Designing a minibinder for a Streptomyces sigma factor

A phenylalanine near the end of the target chain offers a broad aromatic ring at a site that mixes hydrophobic and charged side chains. The target is a sigma-70 family RNA polymerase sigma factor from Streptomyces, possibly just one domain of it. All structures and binding outcomes here are computed, not measured.

Target sequence: MRRARISDIRIGFEAFCEANREPYVRYAEKWIDDLAEARRCVEAVFDALEPRWVSVLGTQSPAARVWKDLRAEAAHRTPDVGSPAGKFHAVLRDDQADIVLLHHDLRLPLERAARLMGLDRPIAQALLRGAERDLSERFEA

Starting binder: MRRPVDWAKLRDLQRRAEEAAEMIKRGDDLEEIKRRLEAVDRELIPIRREHGDDPEVARAIYNIRLYEVYLIVQIHKRELREGGGQ

Computed backbone of the complex, before any changes:
Amino acid sequence: MRRARISDIRIGFEAFCEANREPYVRYAEKWIDDLAEARRCVEAVFDALEPRWVSVLGTQSPAARVWKDLRAEAAHRTPDVGSPAGKFHAVLRDDQADIVLLHHDLRLPLERAARLMGLDRPIAQALLRGAERDLSERFEA
Amino acid sequence: MRRPVDWAKLRDLQRRAEEAAEMIKRGDDLEEIKRRLEAVDRELIPIRREHGDDPEVARAIYNIRLYEVYLIVQIHKRELREGGGQ
Repeated sequence: MRRARISDIRIGFEAFCEANREPYVRYAEKWIDDLAEARRCVEAVFDALEPRWVSVLGTQSPAARVWKDLRAEAAHRTPDVGSPAGKFHAVLRDDQADIVLLHHDLRLPLERAARLMGLDRPIAQALLRGAERDLSERFEA
Repeated sequence: MRRPVDWAKLRDLQRRAEEAAEMIKRGDDLEEIKRRLEAVDRELIPIRREHGDDPEVARAIYNIRLYEVYLIVQIHKRELREGGGQ
């Protein structure tokens, strides 16, 4: 088994950023409602991540750690609670709001949404079904 | 001084959101349901911006948002059942 080299670590960081940039921007845009600012939000997350990348790789789920940073940064840049993302977070817990937004509003396959959030597929499915059940119970007599 | 809260409008938005929720349950035309959802969401904006800090207005807005999120979920689920999914 080969030890990681500095060049391998940097290539891994760049690959992570390229793989996630576009869906992260789509998500951030649901908070910010300005494409240029959504792009700046995502780049700020990546800029802050770069010096910490090795440490983040040592965690149980690097994607989950970065996802939390993305949500926090997007929400921070969004003063209007009426943003498209804000309405989901107003009525659902944050993790449920995100999976519902990604899958039902942005139309991403559940597997893709789960990977973005750093969740195993069964956990993502349980979150989604729980959110759907909570919503349906409010409206079904 | 601020304009008074248009409670008749808030009740109208609530009723329209409720009607759209019944329409999706009945299997009514999906594009009409989407139009109604978009209209409710758009018309809520001025009230939220002017009076959203009022606790009673915030509660009314929360109830309308519950219907909106429910509709977003149900519209997509129906699209998937009908073979229009992504």

The binder has 86 residues in three helices. Its third helix lies across target Phe88, Val91, His104, Leu135 and Phe139, while its second forms salt bridges with target Asp80 and Lys87. All substitutions are in the binder, and every residue cited with a number of 80 or above is the target's. Each mutant is made from the running best and compared with it.

1. Problem: Does p.Ala21Arg reduce the binder's affinity for the target? Solution: No, predicted affinity increases. Ala21, in the first helix, has no stable target contact. Arginine reaches target Phe139 and hydrogen-bonds to the backbone of Phe139, Glu140 and Ala141. Securing the end of the target chain plausibly outweighs the loss of binder Arg48's contact with Gly82. This mutant becomes the running best.

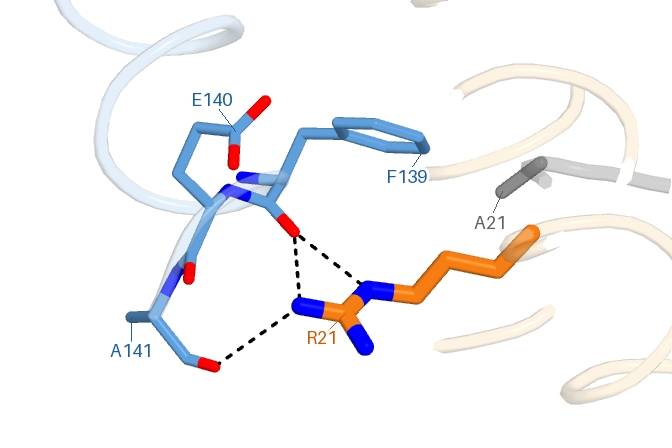
p.Ala21Arg with target Phe139, Glu140 and Ala141, the old binder overlaid on the new pose (old side chain gray, new orange, target blue). Here and below, any dashes link polar atoms that lie close in one sampled model; some don't hold up in repeat predictions, and the text doesn't count them.

2. Problem: Is p.Ile24Leu bad news for binding? Solution: The prediction is neither good nor bad. Ile24, in the first helix, rests against target Phe139, whereas leucine finds no lasting partner. That contact appears dispensable. The running best keeps Ile24.

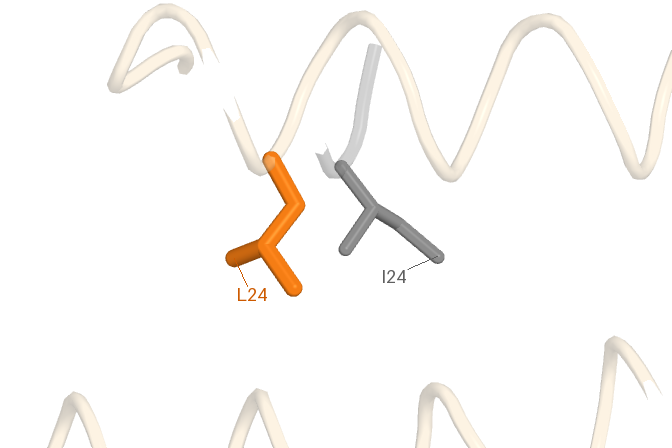
p.Ile24Leu, the old binder overlaid on the new pose, with no target residue near enough to draw.

3. Problem: With p.Leu66Phe + p.Lys77Glu, does the binder become less sticky toward the target? Solution: Yes, it is predicted to be less sticky. In the third helix, Phe66 keeps leucine's contact with target Arg138 and adds Val91, Leu135 and Phe139. Glu77 still touches His104, but replaces lysine's salt bridge to target Glu132 with two neighbouring negative charges. Repulsion is a likely cause, though this pair alone cannot establish it. Neither substitution is kept.

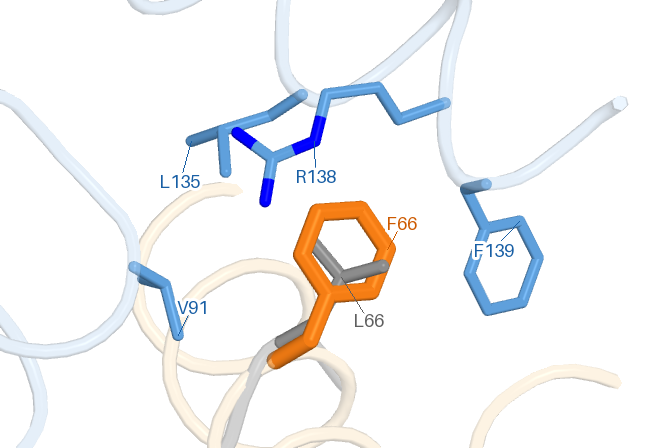
p.Leu66Phe with target Val91, Leu135, Arg138 and Phe139.

4. Problem: What happens to binding when the binder carries p.Ile24Met + p.Arg65Tyr? Solution: Modelled binding stays level. Methionine gives up Ile24's contact with target Phe139. In the third helix, Tyr65 lies against target Lys87 as arginine does, while binder Glu68 stops packing there. The substitutions could be individually neutral or could cancel out. The running best is unchanged.

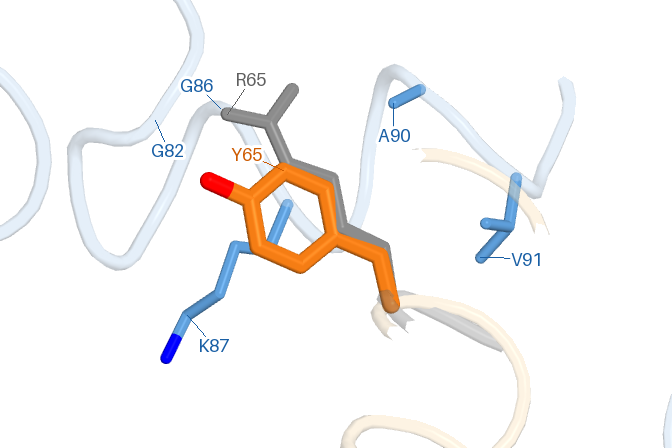
p.Arg65Tyr with target Gly82, Gly86, Lys87, Ala90 and Val91.

5. Problem: Does p.Ile33Val + p.Arg65Tyr weaken or strengthen binding? Solution: It strengthens predicted binding. Tyr65 retains the contact with target Lys87 and adds Gly82, although binder Glu68 again loses its packing on Lys87. A neutral ring may suit that lysine better than a positive arginine does. Position 33, in the second helix, has no stable target contact before or after. Since Tyr65 brings no gain alongside Met24, neither substitution earns sole credit. Both enter the running best.

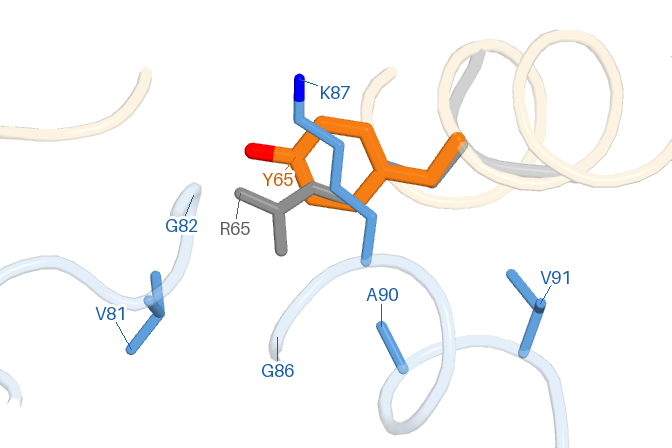
p.Arg65Tyr with target Val81, Gly82, Gly86, Lys87, Ala90 and Val91.

6. Problem: Does p.Arg49Met + p.Tyr62Arg reduce affinity? Solution: No, computed affinity seems steady. Met49, in the second helix, forfeits a salt bridge with target Asp80. Arg62, in the third, only grazes Ala90 and Val91, where tyrosine packs against Val91. Binder Arg48 gains contacts with Val81 and Gly82, which may compensate. Neither substitution is carried forward.

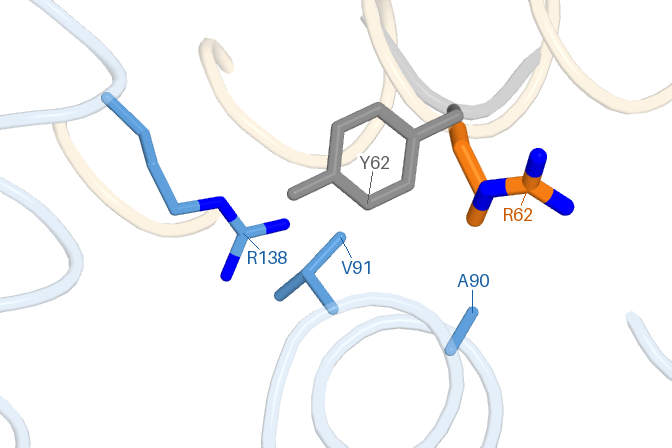
p.Tyr62Arg with target Ala90, Val91 and Arg138.

7. Problem: Is p.Leu66Phe on its own bad news for binding? Solution: No, it is predicted to make little difference. The ring adds target Leu135 and Phe139 to leucine's contacts with Val91 and Arg138, but binder Arg21 loses its hydrogen bonds to Glu140 and Ala141. Leu66 stays. This result points to Glu77 as the liability in mutant 3, although the running best has changed since then.

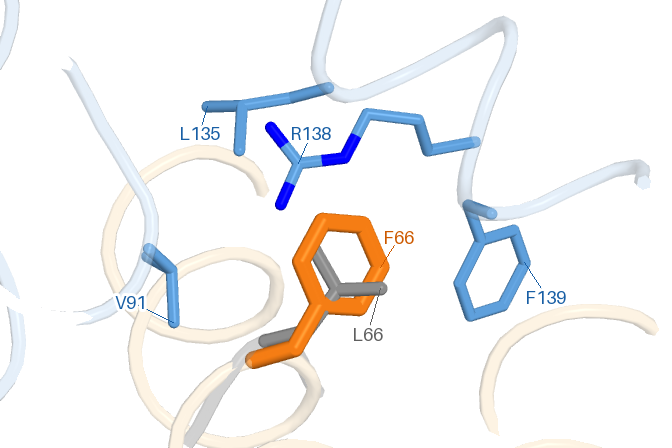
p.Leu66Phe beside target Val91, Leu135, Arg138 and Phe139.

8. Problem: With p.Tyr62Phe, does the binder become less sticky? Solution: No, it is modelled as about equally sticky. Either ring sits against target Val91, suggesting that the tyrosine hydroxyl contributes little here. The running best retains Tyr62.

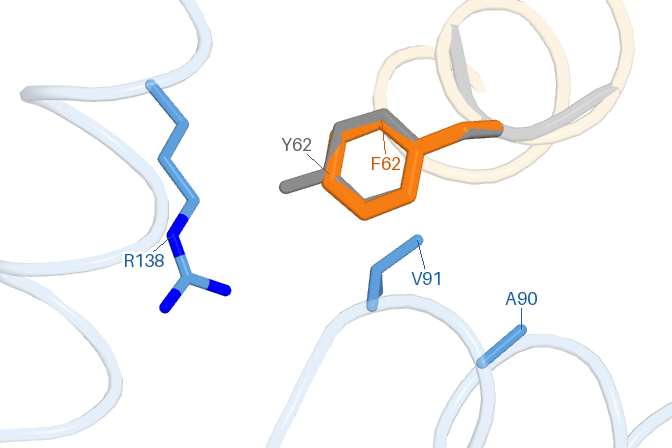
p.Tyr62Phe with target Ala90, Val91 and Arg138.

9. Problem: What happens to binding when the binder carries p.Arg48His? Solution: Binding is expected to stay level. This second-helix position trades a salt bridge with target Asp80 for packing against Val81, which binder Ile45 now touches too. The added packing may offset the lost charge pair. Arg48 remains.

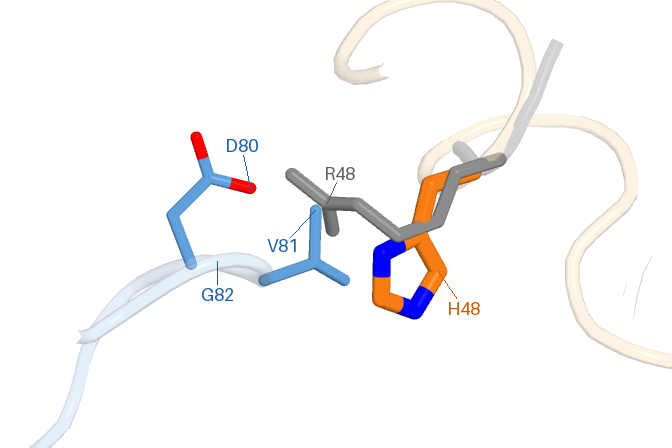
p.Arg48His with target Asp80, Val81 and Gly82.

10. Problem: Does p.Leu66Ile weaken or strengthen binding? Solution: Neither, as predicted binding is steady. Isoleucine preserves the contacts with target Val91 and Arg138 and adds Phe139, while binder Arg21 loses its hydrogen bond to Ala141. A hydrophobic side chain of the same size seems to serve equally well. The substitution is not adopted.

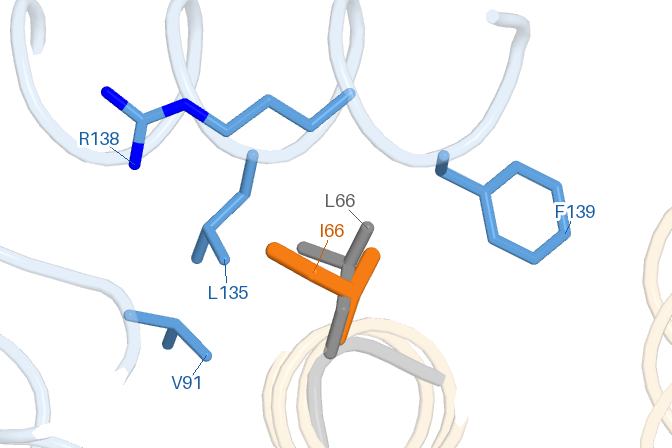
p.Leu66Ile with target Val91, Leu135, Arg138 and Phe139.

11. Problem: Does p.Leu66Ala + p.Glu68Asp reduce affinity? Solution: Yes, predicted affinity falls sharply. Ala66 still touches target Val91 and Arg138, and even adds Phe139, but offers much less hydrophobic surface. Nearby in the third helix, the shorter Asp68 scarcely reaches target Lys87, losing glutamate's salt bridge. Binder Arg21 also lets go of Glu140 and Ala141, and Ile24 of Phe139, though Tyr70 gains a hydrogen bond to Glu140. Either shortening, or both, could be responsible. Both are discarded.

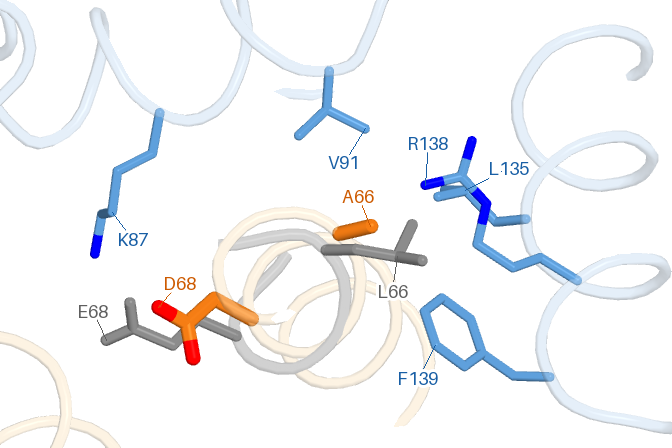
p.Leu66Ala + p.Glu68Asp with target Lys87, Val91, Leu135, Arg138 and Phe139.

12. Problem: Is p.Arg21Leu + p.Leu66Phe bad news for binding? Solution: Yes, the prediction is bad news. Leu21 still meets target Phe139, but its side chain cannot make arginine's hydrogen bonds, and binder Ile24 and Lys25 both lose their packing on that ring. Phe66 adds a contact with Leu135. Because Phe66 alone is neutral, losing Arg21 is the likelier cause. The running best stands.

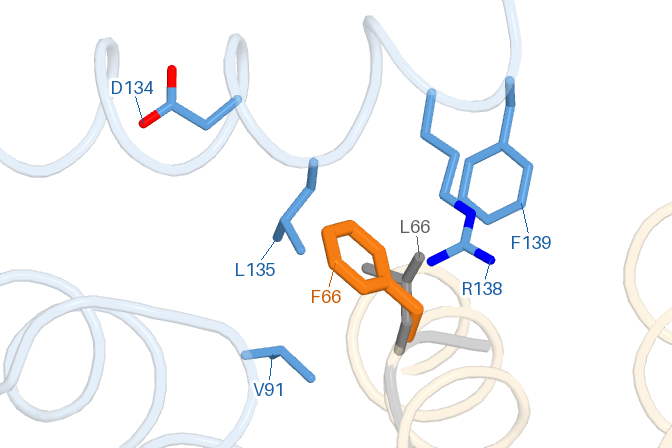
p.Leu66Phe with target Val91, Asp134, Leu135, Arg138 and Phe139.

13. Problem: With p.Arg21Phe, does the binder become less sticky? Solution: Yes, it is computed to be less sticky. Phe21 touches target Phe139, but the backbone hydrogen bonds disappear. Binder Ile24 and Lys25 again leave Phe139, and Tyr70 leaves Leu135. With alanine, leucine and phenylalanine all faring worse here, arginine's hydrogen bonding or positive charge appears to matter more than bulk. Arg21 stays.

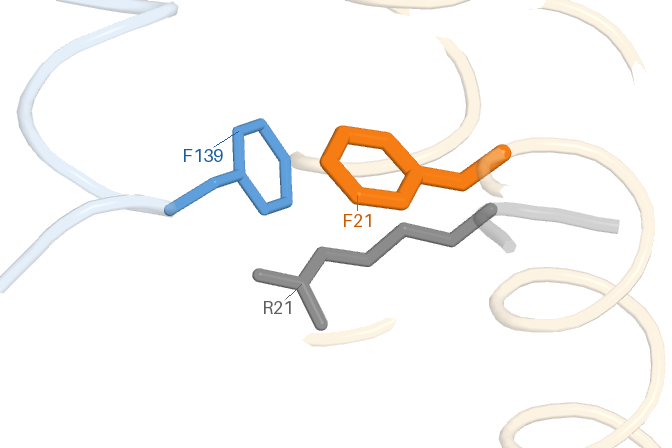
p.Arg21Phe with target Phe139, the old binder overlaid on the new pose.

14. Problem: What happens to binding when the binder carries p.Tyr70Val + p.Ile72Tyr? Solution: Predicted binding stays level. In the third helix, Val70 holds on to target Leu135 and Phe139 but loses Ser136, while Tyr72 keeps Phe88 but loses His104 and Asp105. Binder Glu68 gains packing on Lys87, yet the contacts do not clearly explain this tolerance. Neither substitution is kept.

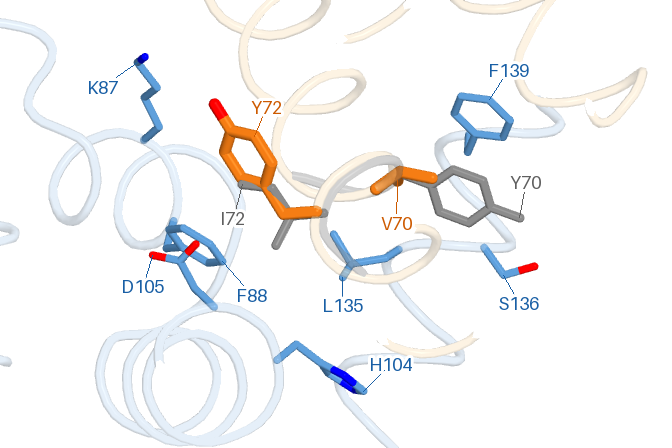
p.Tyr70Val + p.Ile72Tyr with target Lys87, Phe88, His104, Asp105, Leu135, Ser136 and Phe139.

15. Problem: Does p.Lys77Arg weaken or strengthen binding? Solution: Neither, as modelled binding is steady. Arginine loses lysine's contact with target His104 but preserves the salt bridge to Glu132. Together with mutant 3, this suggests that charge matters more here than touching the histidine. The running best keeps Lys77.

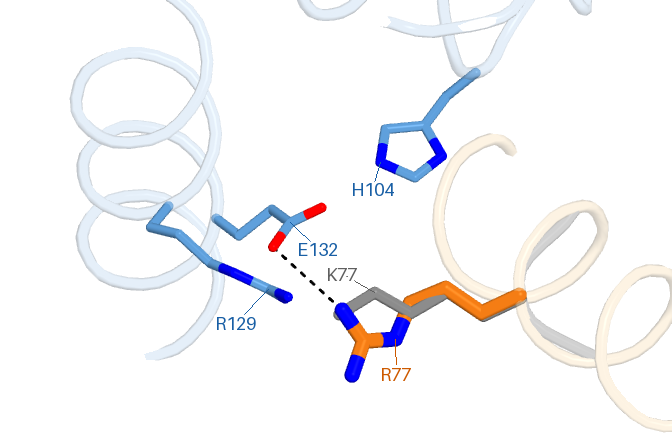
p.Lys77Arg with target His104, Arg129 and Glu132.

16. Problem: Does p.Tyr70Asn + p.Glu79Asp reduce affinity? Solution: No, predicted affinity seems steady. Asn70 loses target Ser136 but still meets Leu135 and Phe139, and adds a hydrogen bond to the Leu135 backbone. Late in the third helix, Asp79 maintains glutamate's salt bridge with target Arg107. Both shorter side chains apparently reach far enough. Neither is carried forward.

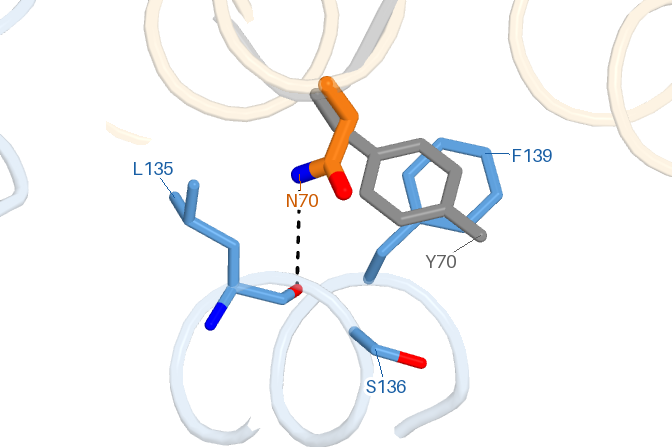
p.Tyr70Asn with target Leu135, Ser136 and Phe139.

The best design overall is mutant 5, which carries p.Ala21Arg + p.Ile33Val + p.Arg65Tyr. It is predicted to bind better than the starting binder, and its interface is modelled with confidence.

Final binder: MRRPVDWAKLRDLQRRAEEAREMIKRGDDLEEVKRRLEAVDRELIPIRREHGDDPEVARAIYNIYLYEVYLIVQIHKRELREGGGQ

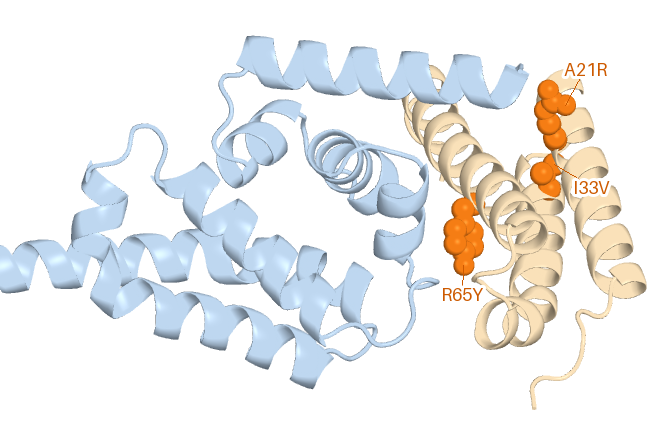
The final complex, with the target pale blue, the binder pale orange and the side chains from p.Ala21Arg + p.Ile33Val + p.Arg65Tyr as orange spheres.

The predictions favor arginine at binder position 21, where it lies against target Phe139 and hydrogen-bonds to the backbone at the chain's end. They also favor Tyr65 beside target Gly82 and Lys87, at least when Val33 accompanies it. At position 66, leucine, isoleucine and phenylalanine all suit the surface around Val91 and Arg138. Binder Val69, Val73 and His76 complete the modelled core, covering target Phe88, Val91, Leu135 and His104, though no mutant tests them.

Around that core, the favored designs pair opposite charges: lysine or arginine at 77 for target Glu132, either acid at 79 for Arg107, and Asp41 and Glu68 for Lys87. Positions 24, 48, 49, 62, 70 and 72 tolerate the replacements tried. The predictions argue against a hydrophobic residue at 21, against shortening 66 and 68 together, and probably against a negative charge at 77.